User: The target is a bacterial N6 adenine-specific DNA methyltransferase N-terminal domain-containing protein, possibly just one domain of it.

Target sequence: MYVRGKYRDVILPMFVLRRLDCLLEETKEQVKEEVAFQMEEFGLPDQDTDALREASGYVFYNIADVSLKDLTGNPSQLENNFKHYLDSFSDNVKEIIEKFDLYSGLEF

Starting minibinder: MSFFEKFRKADEIADKYSGNKIDINIDIYEDEETGNLAVFEYDPNTKRGVELNLATDEVKYFTGDEVDELLAELPDDTPFSFAEFLKELQ

A model of the two together, with the target as the first chain:
């Protein structure tokens, strides 16, 4: 007999983020190049959001240097790196992340 | 395995098995007898899915009627549709 998982509201968002990260993987180098271009041109990484979406190939993007699945490579900084990763999403994803309250529900 | 390492395992298994990165449903449930938590990701069109037991790291593969039988045993919660979630971002 199965029941609703007691941590569903924390775990589900993490698996959603995993799938977003998976979709972004193929074009991540294109996004990194666009971020570098914007740093040179504007002094900031994300001034032209249409160009970032074009680089990612989706209506969303993430400008962090590393992917979600790579975060386990630095366990001592995992929490800080995860928070940075979440902050690096385009605004449309960040709005949804805030609805999930991921920062307060996760243990690292 | 850490929780994030279980992520990576789920990623490698579910995408390879279903072949679909977008049209995927996600269910999360607890076995009432053991208290073990599991994540089930499946393609609702092909009826191919993978269950990862987060307590034991055991992986189970489901096809066809097996998916329907599992879904009938789960609580009435609507499965999360990743495809519908992506449409909401637009």
């Amino acid at each position: 007999m199965y029941v609703r998982g007691k941590y569903r509201d924390v775990i589900l968002p993490m698996f959603v983020l995993r799938r977003l990260d998976c979709l972004l993987e193929e074009t991540k180098e294109q996004v990194k190049e666009e971020v570098a271009f914007q740093m040179e041109e504007f002094g900031l990484p994300d001034q032209d959001t249409d160009a970032l979406r074009e680089a990612s190939g989706y209506v969303f993007y993430n400008i962090a240097d590393v992917s979600l699945k790579d975060l386990t490579g630095n366990p001592s900084q995992l929490e800080n790196n995860f928070k940075h990763y979440l902050d690096s999403f385009s605004d449309n994803v960040k709005e949804i992340i805030e609805k999930f309250d991921l920062y307060s529900g996760l243990e690292f | 395995m850490s929780f994030f390492e279980k992520f990576r395992k789920a990623d490698e298994i579910a995408d390879k098995y279903s072949g679909n990165k977008i049209d995927i449903n996600i269910d999360i449930y607890e076995d009432e007898e053991t208290g073990n938590l599991a994540v089930f990701e499946y393609d609702p069109n092909t009826k191919r899915g993978v269950e990862l037991n987060l307590a034991t790291d055991e992986v189970k593969y489901f096809t066809g009627d097996e998916v329907d039988e599992l879904l009938a045993e789960l609580p009435d919660d609507t499965p999360f549709s990743f495809a519908e979630f992506l449409k909401e971002l637009q």

All structures and binding outcomes here are predicted, not measured.

Round 1 changes the binder's S to N at position 2, A to T at 14 and N to A at 20. Are these swaps worth keeping?

Reply: No, predicted binding declines, so the starting design remains the baseline. Loop position 2 has no stable contact either way, while helix position 14 and loop position 20 only graze target R19 before and after. Elsewhere, binder E73 loses target Y2 and binder P75 loses target R4, but other contacts form, leaving the cause unclear.

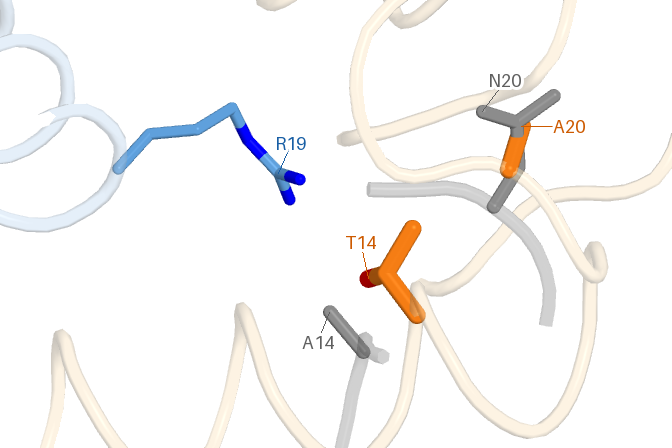
N to A at position 20 and A to T at 14 near target R19, with old side chains gray, new ones orange and target residues blue. Here and below, any dashes link polar atoms that lie close in one sampled model; the discussion ignores those that don't recur across predictions.

User: Round 2 swaps F to I at position 7, E to Y at 30 and E to V at 32. Is that tighter or looser than the baseline?

Reply: Far looser, by prediction. In the baseline, binder F7 rests against target M14 and F15, while binder E30 and E32 make backbone hydrogen bonds to target V3 and M1. The variant cannot be placed reliably, so which swap does the harm is unknown.

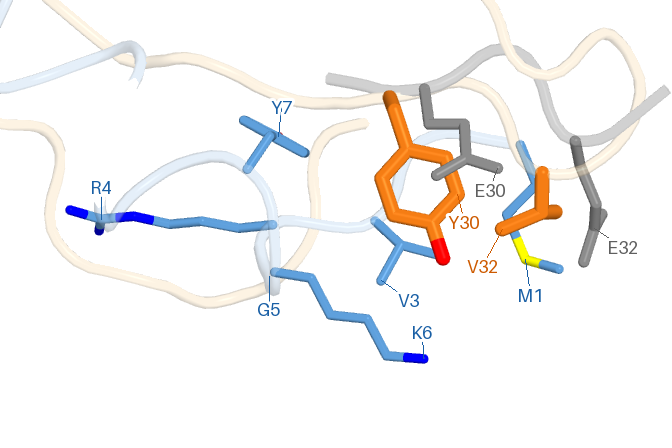
E to Y at position 30 and E to V at 32, beside target M1 and V3 through Y7.

User: Should we expect improvement in round 3, from F to L at position 4, D to W at 15 and P to D at 75?

Reply: No, expect a large decline. In the first helix, position 4 trades target M14, T72, L78, F82 and F108 for L68 and a backbone hydrogen bond to R18. Binder W15 lies against target R19, C22 and L23 but cannot keep aspartate's salt bridge to R19. Loop position 75 lets go of target Y2, V3 and R4. Any of these losses could contribute.

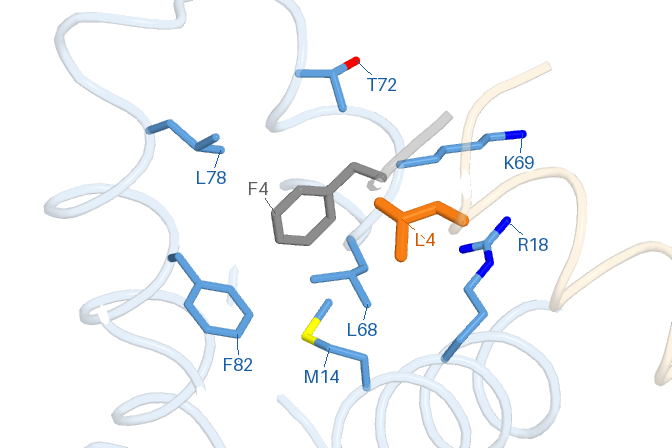
F to L at position 4, with target residues including M14, R18, L68 and F82.

User: Round 4 has L to R at position 74, P to D at 75 and L to W at 86. Would these be worth adopting?

Reply: No, modelled binding weakens. In the third helix, W86 keeps target L23 and F60 and adds Y58. However, positions 74 and 75 both come away from the target strand carrying Y2, which suggests that charged side chains replace their nonpolar packing poorly.

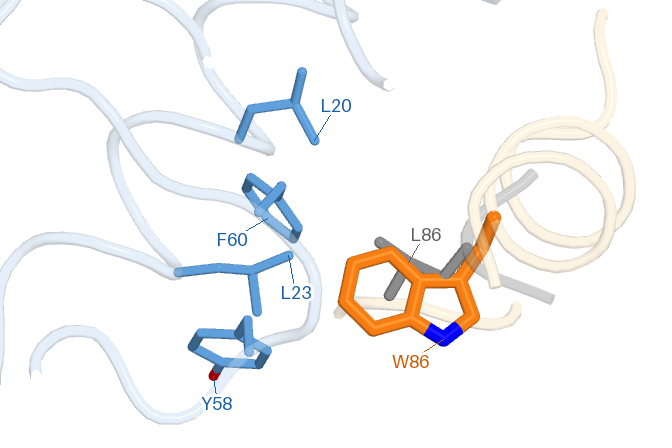
L to W at position 86 among target L20, L23, Y58 and F60.

User: Does round 5, D to E at position 77, bind more tightly or more loosely?

Reply: Neither; predicted affinity about matches the baseline, so D77 stays. The longer glutamate keeps the loop's salt bridge and packing with target R4 and adds a backbone hydrogen bond to it. Binder D27 also pairs with that arginine, without evident benefit.

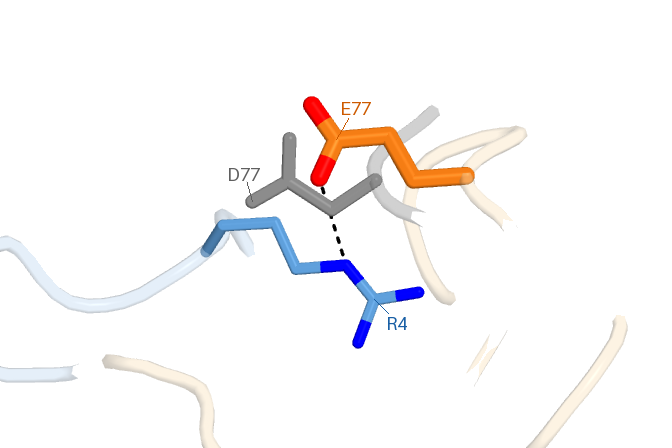
D to E at position 77 beside target R4.

User: Round 6 brings F to Y at position 4, R to L at 8 and F to Y at 82. Should the binder improve?

Reply: No, expect much weaker binding. Binder Y4 keeps most neighbours but loses target F82, and position 8 shifts from target K69 to T72. Binder Y82 hydrogen-bonds to the backbone of target F15 but gives up L20 and L23. Hydroxyl groups may suit these greasy patches badly, though no swap is tested alone.

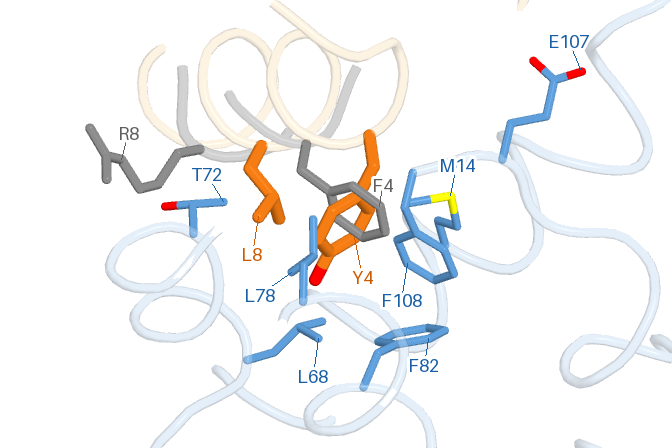
F to Y at position 4 and R to L at 8 near target M14, T72 and F82, with the old binder overlaid on the new pose.

User: Is round 7 worth keeping, with I to L at position 26, P to R at 75 and D to Y at 77?

Reply: No, computed binding falls sharply. In the first strand, L26 holds target L12 and adds F15. But binder R75 loses proline's contacts with the target strand, and uncharged Y77 only brushes target R4, with no salt bridge. The loop swaps are plausible, unproven causes.

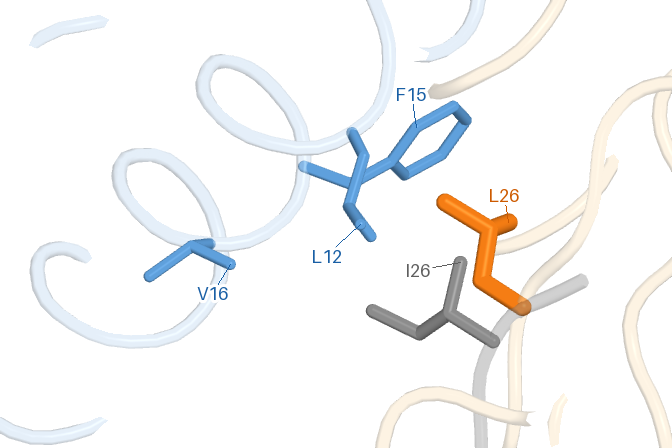
I to L at position 26 with target L12, F15 and V16.

User: Round 8 is F to I at position 80. Tighter or looser?

Reply: Much looser in the prediction. This loop residue leaves target L12 and V16 for F100, and binder L54 loses target I11. Since isoleucine is also hydrophobic, the reach and flat shape of phenylalanine probably matter against this target helix.

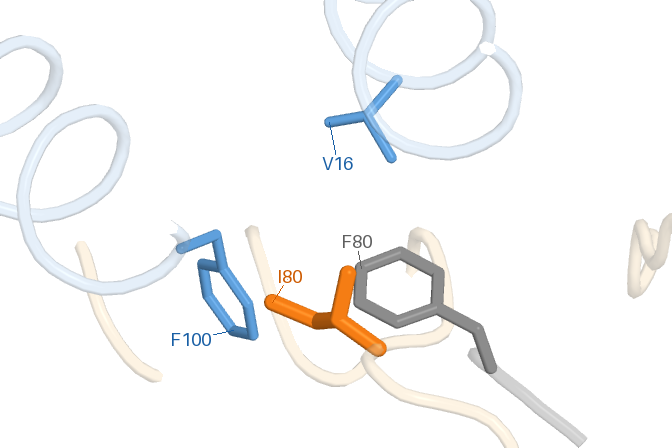
F to I at position 80 with target V16 and F100, the old binder overlaid on the new pose.

User: In round 9, should we expect a gain from S to N at position 2, K to L at 6 and L to M at 54?

Reply: Yes, improvement is expected, and all three swaps enter the baseline. Binder K6 has no stable contact, whereas L6 nestles against target V10, I11 and M14. Binder N2 only skims target E107, and M54 touches target I11 more lightly than leucine does. Binder M1 also gains target Y7 and I11, plus a backbone hydrogen bond to G105. Leucine covering a hydrophobic patch is a reasonable explanation, but its effect is not isolated.

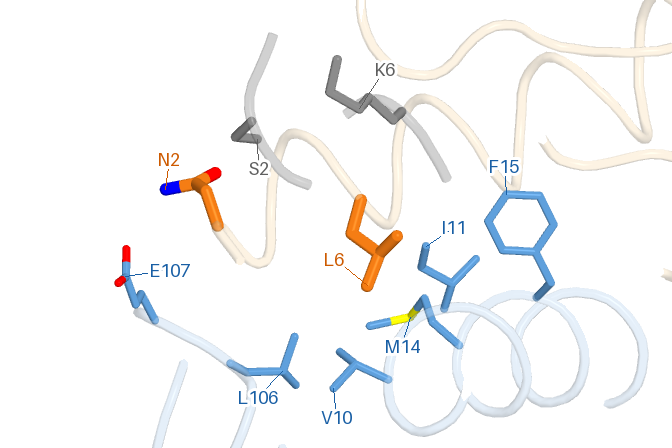
K to L at position 6 and S to N at 2 near target V10, I11, M14 and E107, with the old binder overlaid on the new pose.

User: Would round 10, E to K at position 41, be worth adopting?

Reply: No, predicted binding drops steeply. E41, in the binder's second strand, forms a salt bridge with target R19. Lysine would bring like charges together, a likely cause, although the variant yields no trustworthy pose to inspect.

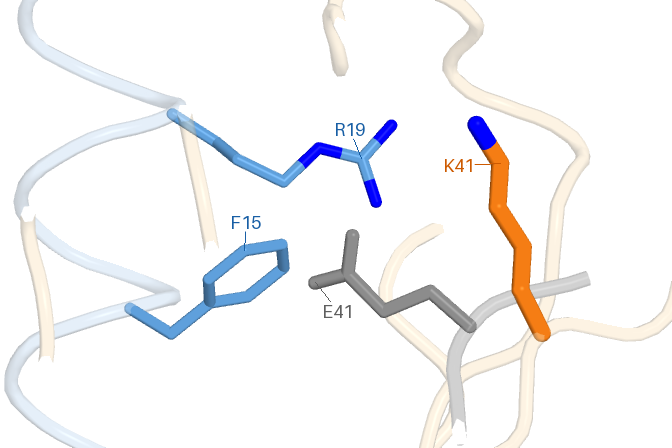
E to K at position 41 with target F15 and R19.

User: Round 11 makes F to L at position 4, T to S at 46 and E to K at 84. Is it a tighter or looser binder?

Reply: Neither; modelled affinity is about level, and the baseline stands. Binder L4 retains target T72 and L78 while dropping P75, and positions 46 and 84 make no lasting contact either way. Binder F4 already covers less of the target here than in the starting design, which may be why a smaller residue is tolerated.

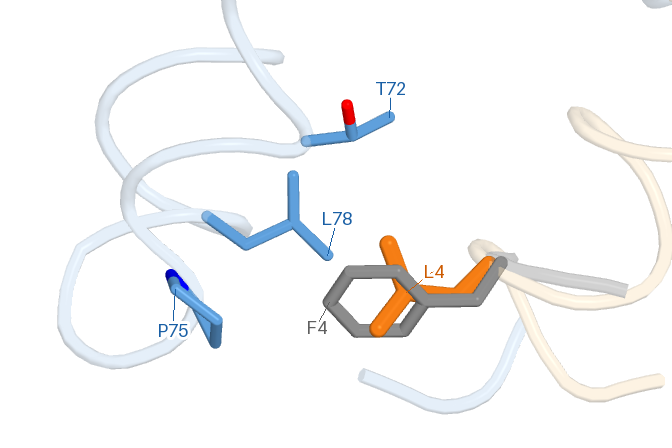
F to L at position 4 beside target T72, P75 and L78.

User: Should G to D at position 19 improve the binder in round 12?

Reply: No, expect a decline. The loop glycine makes a backbone hydrogen bond to target R19, which disappears with aspartate. Glycine may allow a backbone shape that aspartate adopts less easily.

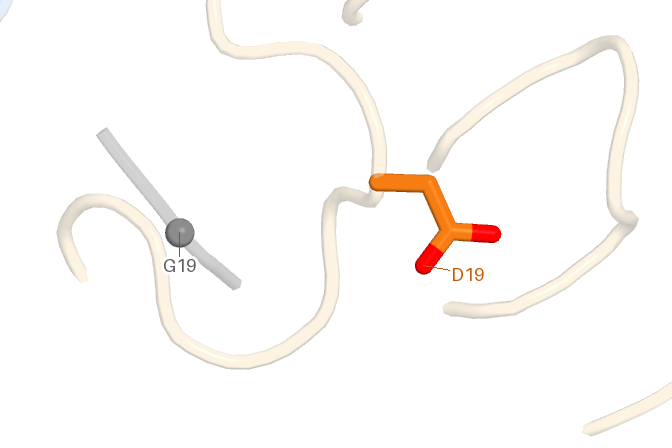
G to D at position 19, with the old binder overlaid on the new pose and no target residue near enough to draw.

User: Round 13 combines L to F at position 6, S to T at 18 and P to E at 75. Worth keeping?

Reply: No, computed binding is far weaker. Position 6 leaves target V10, I11 and M14 for F15, position 18 loses its hydrogen bond to target R19, and position 75 releases target Y2 and V3. Binder M1 also loses its round 9 gains. With several regions disturbed, no single swap can be blamed.

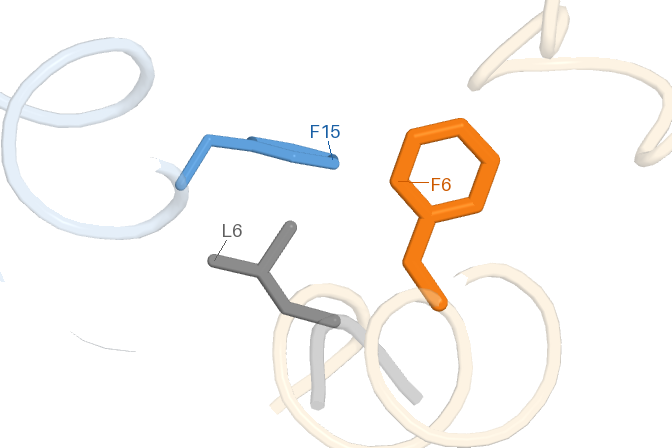
L to F at position 6 near target F15, with the old binder overlaid on the new pose.

User: Is round 14, E to D at position 41, tighter or looser than the baseline?

Reply: Looser, as modelled. Both acids form the salt bridge with target R19, so the contacts don't explain it. Perhaps glutamate's extra length gives better geometry.

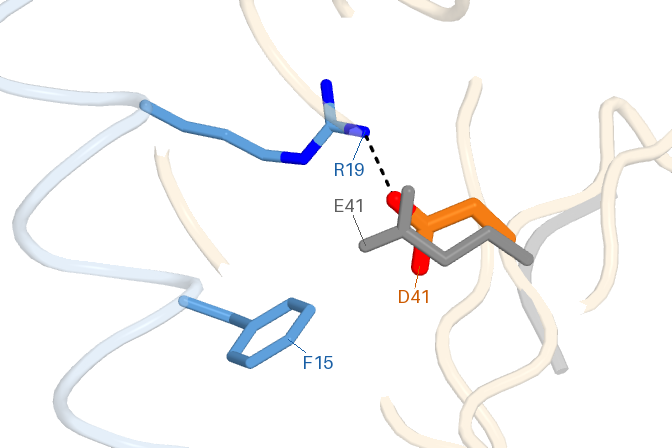
E to D at position 41 with target F15 and R19.

User: For round 15, should we expect A to G at position 14 to help?

Reply: No, expect no meaningful change, so alanine stays. Removing its methyl group leaves this helix position only grazing target R18, while binder L37 and E41 pick up target K6 and F15, respectively. The lost packing seems minor or compensated.

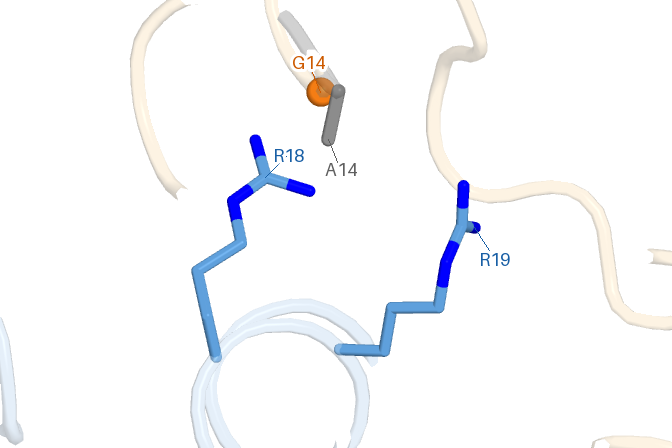
A to G at position 14 near target R18 and R19.

User: Round 16 swaps L to I at position 74. Is that worth adopting?

Reply: No, predicted binding declines. Leucine in this loop leans on target Y2, and isoleucine fails to maintain that contact, as does arginine in round 4. Shape therefore appears to matter as well as hydrophobicity.

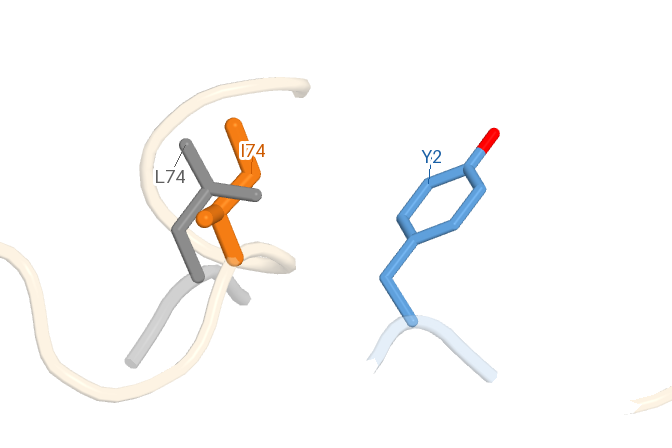
L to I at position 74 beside target Y2.

User: Round 17 tries D to E at position 77 on the current baseline. Tighter or looser?

Reply: Tighter, by prediction, and it becomes the baseline. Binder E77 keeps the salt bridge to target R4 but no longer packs against it. Binder M54 gains target F15, and binder E32 loses its packing against target M1. These changes don't clearly explain the gain. The same swap is neutral in round 5, so its value may depend on the round 9 swaps.

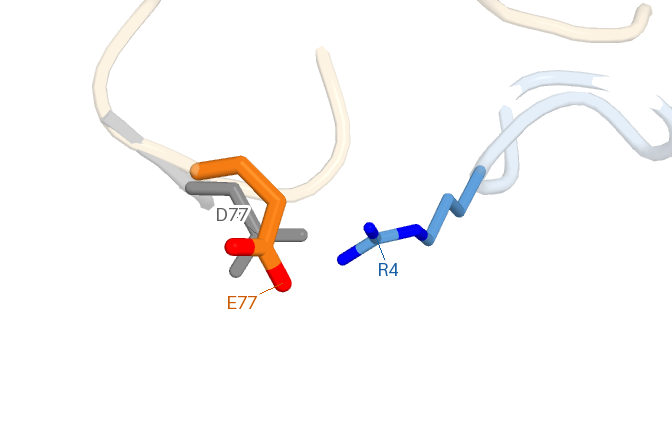
D to E at position 77 next to target R4.

User: Which design is best overall?

Reply: The round 17 design, predicted to bind far better than the start, with a confidently modelled interface. It carries S to N at position 2, K to L at 6, L to M at 54 and D to E at 77.

Final sequence: MNFFELFRKADEIADKYSGNKIDINIDIYEDEETGNLAVFEYDPNTKRGVELNMATDEVKYFTGDEVDELLAELPDETPFSFAEFLKELQ

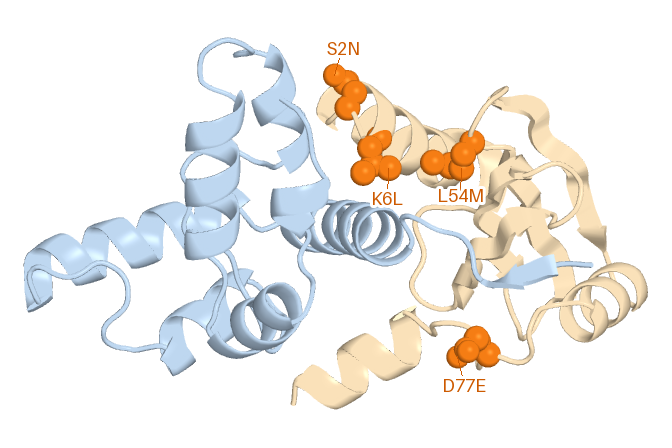
The whole final complex, with the target pale blue, the binder pale orange and side chains that differ from the start as orange spheres.

User: What does this target want from a binder?

Reply: The predictions favor well-fitted hydrophobic side chains on its nonpolar surfaces and acids facing its arginines. Single swaps give the clearest evidence, supporting binder F80 against target L12 and V16, binder L74 against target Y2, and binder E41 and G19 at target R19. Position 77 pairs an acid with target R4, with glutamate preferred in the final setting.

Grouped swaps suggest, less firmly, leucine at 6 for target V10, I11 and M14, proline at 75 for target Y2 and V3, and phenylalanine at 7 and 82 for the target helix. The final model also keeps the backbone pairing of positions 30 and 32 with target V3 and M1. Binder positions 4 and 14 tolerate smaller residues once the round 9 swaps are present.

The predictions disfavor a positive charge at 41, and every variant with a charged residue at 75 fares worse, though always alongside other swaps. They also disfavor some seemingly conservative replacements: isoleucine at 74 or 80, and aspartate at 41.